User: The target is a putative bacterial PIN-family toxin from a toxin-antitoxin system: MVKVPRDVPAGQMRAVIDTNVFVSGSIRPRGAPGNILRALRDLRFLALVSTPILEELVATLTRPWLQERYGIEDEDVRDLLRLLALRSELVEPTTRIRQCRDPHDDMFLEAAVEGRAARLVSGDADLLAIGSVGDTRIVTPAFFVAELD

The starting design is a 92-residue minibinder: QSVKFLSKEDLEELDKEAEELTKNAGTPEGKYFVDFAKKLENIPKKYKGENRKMTKEEMRADKKKTFKKLRKVGGEEAEKDQKKVEAEEEAE

The two are predicted to dock like this:
């Protein structure tokens, strides 16, 4: 059965995924990042995204050098965005968070708090060192994949 | 090789889901999807021109930044890719 984003089950896992996980899974679908993308396809969790998160994802995946190197076409980017439209919830944070060494990464915390994420999934040591923000626990891709099994 | 996690069958099913939501745009769920999809259509348009204007030095810096991030997720394979890309740049 196909589910619309606003009609997900109560208790569905809600996660913000670091854009680097989406990028890694798109260019090398084996391993934890690829498993996360397939779990998203199957709505094993609901992704939470914000405009700046989507912009970073698209900006990265449309870099000509990256597209040429890994054979990523504009159609692949559109397909990923179509998946996100069907498997994610768009949040628009209004409260700023300033915790990360790289202020650009604050957007992941902002989306997690606004969307009431259970998890923020990242391999970034700076994010992982924060541990949690609100009720959101920050975990590695490998931990998240294992948890969904 | 370009390895995709979505098969042709997966994409066809996603298309059917999107079409159903669009046909039901009068419902809250359908309207939400249509509005969200419209936002997503506009993001790639914004970045096509900007990305094509990168200088060679901006591209090299972008590659370094990107591989640094990818090493945090895919370690050894990302490092191998970075070394290969850097070697190709040196040969230019």

Where does it sit?

Model: It covers a mostly helical target surface, where hydrophobic residues such as Trp65, Leu81 and Leu86 lie among charged ones such as Arg28 and Glu55. All structures and binding outcomes here are computed, not measured.

User: Imagine changing only binder Thr66 to Val. How would affinity compare?

Model: Predicted affinity is comparable. Valine keeps threonine's contact with target Trp65 and adds Arg63, while some polar contacts elsewhere disappear. Thr66 stays.

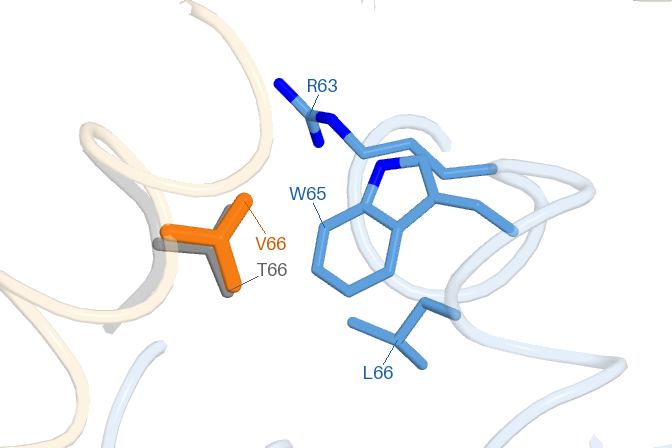
Thr66 to Val near target Arg63, Trp65 and Leu66, with the old side chain gray, the new orange and target residues blue. These views use one predicted model apiece and draw its polar contacts as dashes; the discussion ignores those that don't recur across predictions.

User: Might the Gly74 to Asp variant bind more poorly?

Model: No, it is predicted to bind better. Glycine, in the binder's third helix, has no steady target contact. Aspartate hydrogen-bonds to target Ser24 and lies against Arg28, forming a salt bridge, so complementary charge probably helps. Asp74 is carried forward.

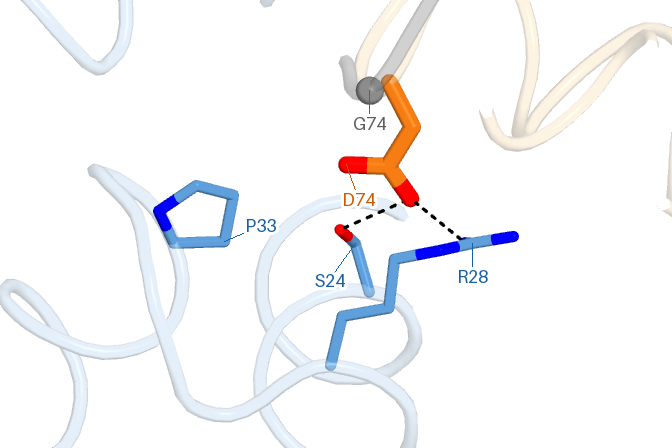
Gly74 to Asp near target Ser24 and Arg28.

User: Which way does affinity move with Val3 to Ser?

Model: It is predicted to stay level with the best design so far. This loop valine rests against target Ser26, Ile72 and Asp76, whereas serine only grazes Ser26 and Pro29. That packing seems dispensable, but Val3 stays.

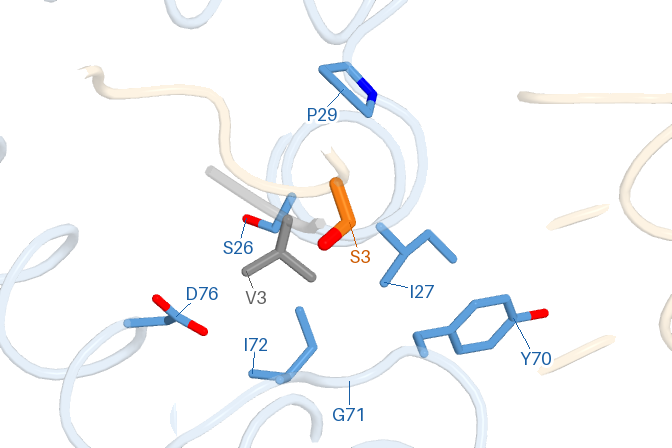
Val3 to Ser near target Ser26, Pro29, Ile72 and Asp76.

User: What would you anticipate from Gln1 to Ser?

Model: Essentially no change in predicted binding. The binder's first residue trades a faint touch on target Tyr70 for contact with Gly71. Gln1 remains.

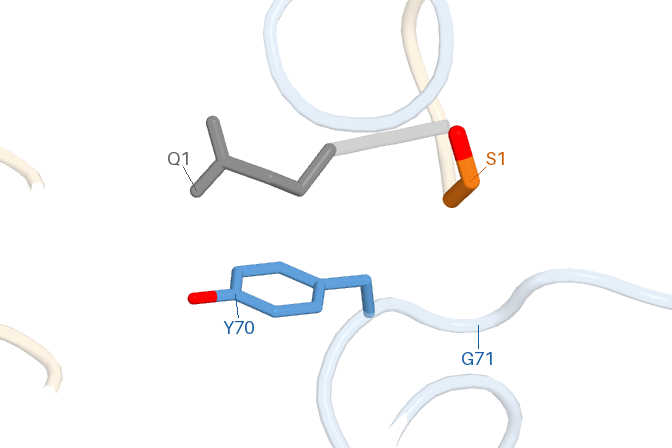
Gln1 to Ser near target Tyr70 and Gly71.

User: Suppose the only substitution is Phe33 to Ile. How does affinity compare?

Model: Predicted affinity is lower. From the binder's second helix, the ring covers target Ala85 and Leu86, while isoleucine meets Pro5 instead. The shorter, branched side chain probably cannot cover that hydrophobic patch, and Phe33 stays.

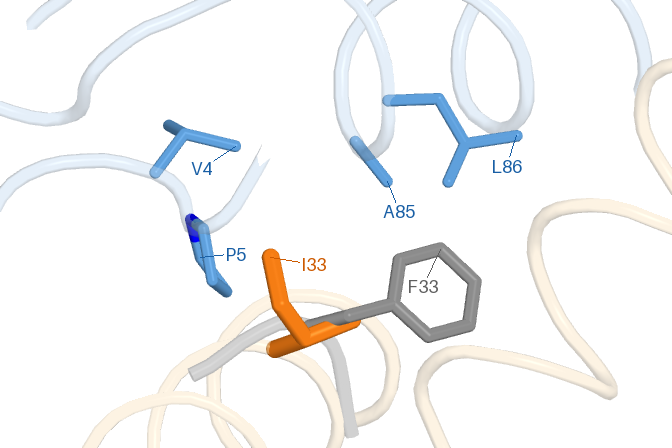
Phe33 to Ile near target Pro5, Ala85 and Leu86.

User: Might binder Asp74 to Tyr weaken binding?

Model: Yes, poorer binding is expected. Tyrosine still touches target Ser24 and Arg28, but without the hydrogen bond or salt bridge. This suggests that aspartate's polar interactions matter more than filling the space, and it is retained.

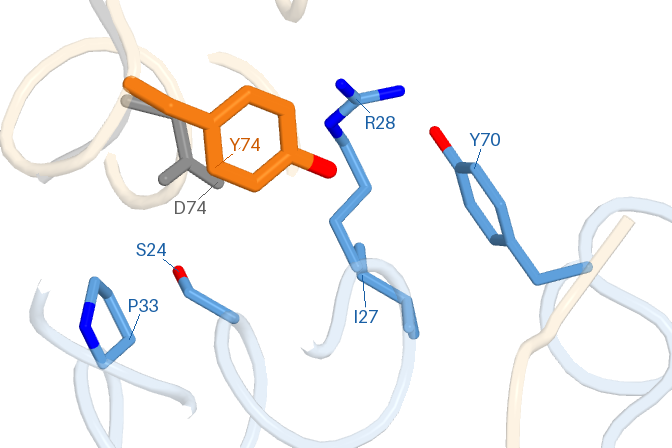
Asp74 to Tyr near target Ser24 and Arg28.

User: Where does affinity go with Phe5 to Tyr?

Model: It stays put in the prediction. This loop phenylalanine contacts target Leu37, Leu80 and Leu83, and the more polar tyrosine keeps only Leu37. The contacts do not explain why that loss is tolerated. Phe5 stays.

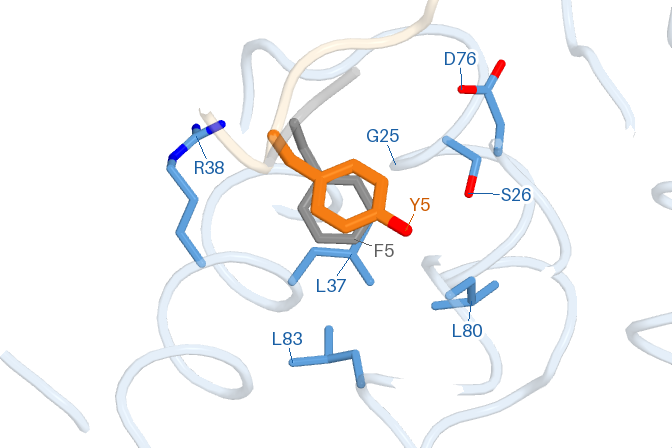
Phe5 to Tyr near target Leu37, Leu80 and Leu83.

User: What outcome would you expect from Lys63 to Phe?

Model: A large decline in predicted binding. Both side chains lie against target Trp65 from the third helix, but in the variant binder Met59 loses Trp65 and binder Leu70 loses target Ile27. The rigid ring may disturb the surrounding packing, and Lys63 is kept.

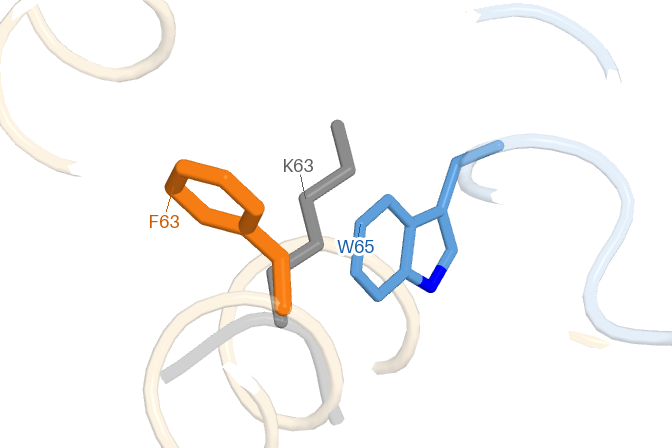
Lys63 to Phe beside target Trp65.

User: Picture binder Asp81 changed to Ser. How would that compare?

Model: Modelled affinity is lower. Aspartate, in the fourth helix, forms salt bridges with target Arg28 and Arg69 and hydrogen-bonds to Tyr70. Serine instead meets target Ala125 and Leu128 in a shifted pose. The negative charge plausibly holds this helix in place, and Asp81 stays.

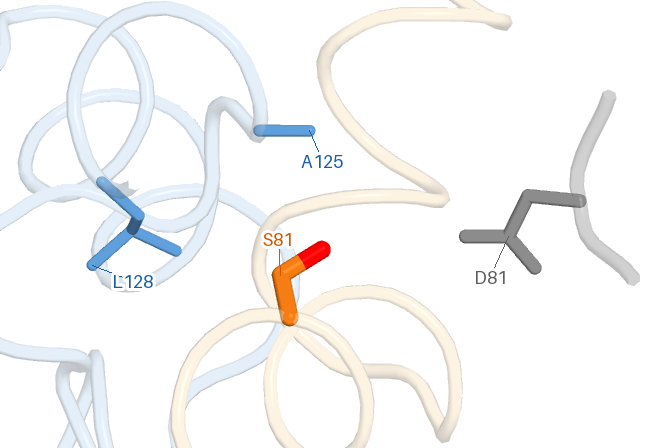
Asp81 to Ser near target Ala125 and Leu128, with the old binder laid onto the new pose.

User: Might Lys63 to Met bind more poorly?

Model: Yes, weaker binding is predicted. Methionine preserves the contact with target Trp65, but binder Asn51 loses contacts with target Thr62, Arg63 and Pro64. Since both uncharged replacements fare worse, lysine's charge may matter, though no salt bridge accounts for it. Lys63 remains.

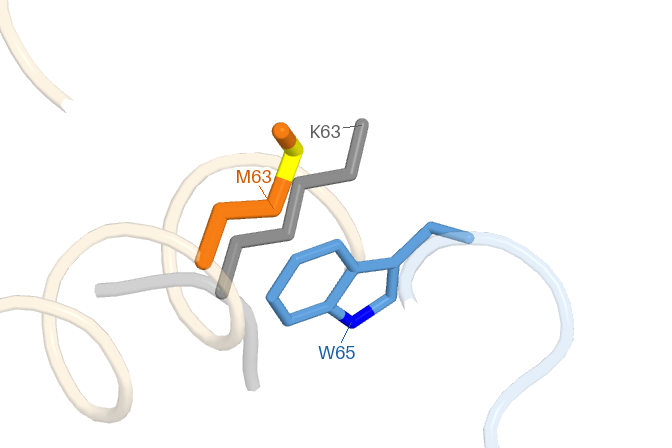
Lys63 to Met beside target Trp65.

User: Which direction does Ile43 to Thr take affinity?

Model: Downward, as modelled. This second-helix isoleucine sits against target Glu55 and Val58, while threonine reaches only Val58. A smaller, more polar side chain probably covers that surface less well. Ile43 stays.

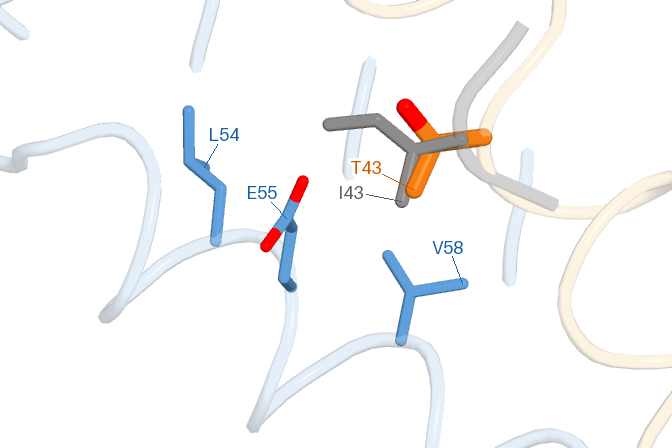
Ile43 to Thr near target Leu54, Glu55 and Val58.

User: What would you anticipate for Phe36 to Trp?

Model: A predicted decline. Tryptophan retains phenylalanine's contacts with target Ala85 and Leu90, adds Val49 and Leu54, and hydrogen-bonds to the backbone of Leu84 and Ala85. These gains do not explain the result, although the larger ring might strain the fit. Phe36 is kept.

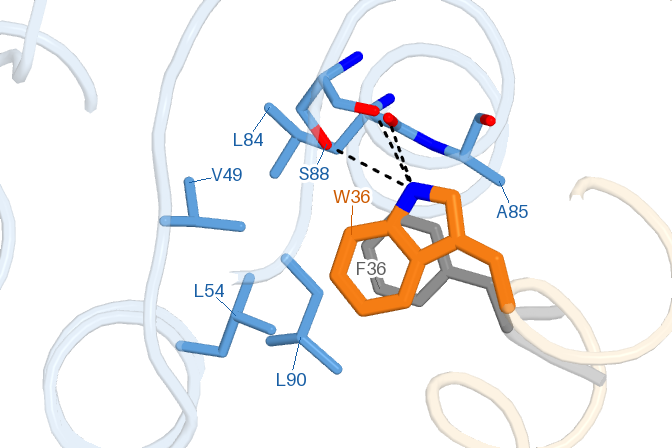
Phe36 to Trp near target Val49, Leu54, Leu84, Ala85 and Leu90.

User: Imagine Phe36 to Lys instead. How does affinity compare?

Model: It is roughly unchanged in the prediction. Lysine also lies along target Ala85 and Leu90, and hydrogen-bonds to the backbone of Ala85 and Ser88, while binder Lys39 loses target Thr51 and Leu90. A flexible chain can apparently stand in for the ring, but Phe36 stays.

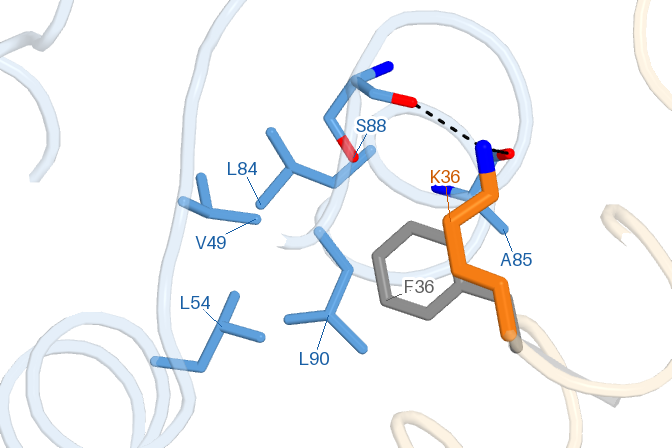
Phe36 to Lys near target Ala85, Ser88 and Leu90.

User: Could Leu70 to Val make binding poorer?

Model: Yes, that is the prediction. From the third helix, leucine spans target Val23, Ser24 and Ile27, whereas valine touches only Ser24. It seems too short to reach the hydrophobic partners, and Leu70 remains.

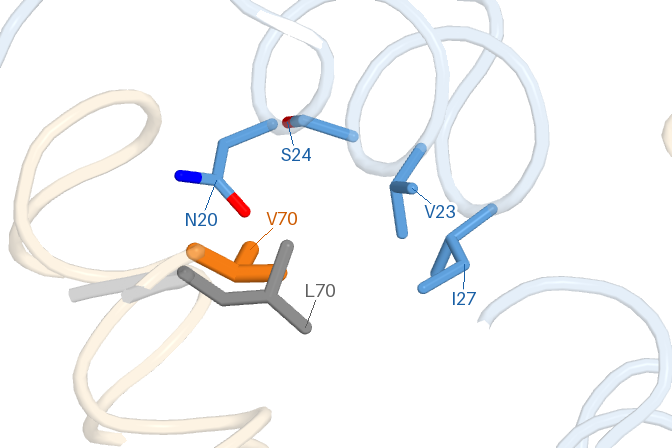
Leu70 to Val near target Val23, Ser24 and Ile27.

User: Which way does affinity move with Pro44 to Phe?

Model: Upward, by prediction. Proline contacts target Val58 and Leu81. Phenylalanine gives up Val58 but spreads across target Thr62, Asp74, Val77, Arg78 and Leu81, and binder Glu41 gains a salt bridge to target Arg78. The ring probably fills available space, and removing proline may also steady the second helix. Phe44 is carried forward.

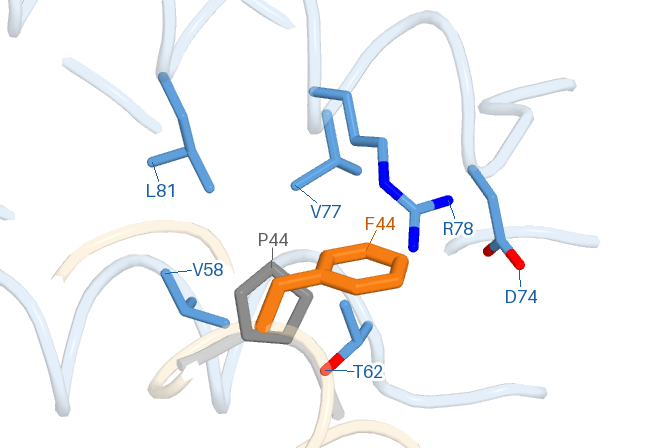
Pro44 to Phe near target Val58, Thr62, Asp74, Val77, Arg78 and Leu81.

User: With Phe44 in place, what would you expect from Val3 to Ser?

Model: Essentially no predicted change. Valine now only brushes target Ser26 and Pro29, and serine scarcely reaches Asp76, which suggests a peripheral position. Val3 stays.

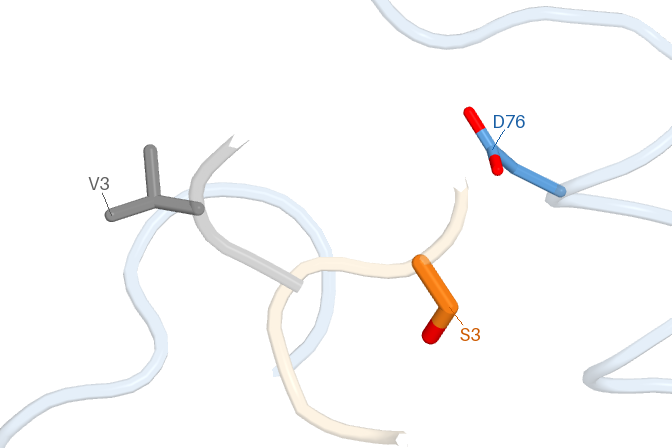
Val3 to Ser near target Asp76, with the old binder laid onto the new pose.

User: Which design is best overall?

Model: The one combining Gly74 to Asp and Pro44 to Phe, which is predicted to bind far better than the start, with a confidently modelled interface: QSVKFLSKEDLEELDKEAEELTKNAGTPEGKYFVDFAKKLENIFKKYKGENRKMTKEEMRADKKKTFKKLRKVDGEEAEKDQKKVEAEEEAE

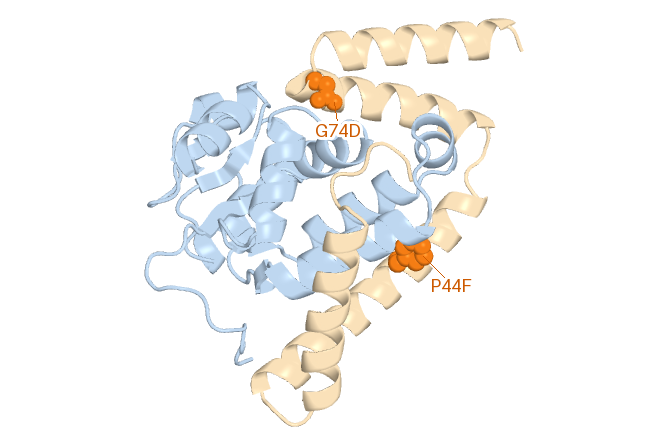
The final complex, with the target pale blue, the binder pale orange, and binder Phe44 and Asp74 as orange spheres.

User: What does this target want from a binder?

Model: The predictions favor hydrophobic coverage from the binder's second helix: Phe33 on target Ala85 and Leu86, Ile43 against Glu55 and Val58, and Phe44 beside Val77 and Leu81. From the third helix, they favor Lys63 along target Trp65, and Leu70 reaching Val23 and Ile27. Near target Arg28 they favor negative charge, supplied by binder Asp74 and Asp81.

They disfavor smaller side chains at binder positions 33, 43 and 70, and uncharged replacements at 63, 74 and 81, at least among those tried. Position 36 accepts phenylalanine or lysine, but bulkier tryptophan is best avoided despite its extra contacts. Positions 1, 3, 5 and 66 tolerate the modest substitutions tried, with no predicted gain.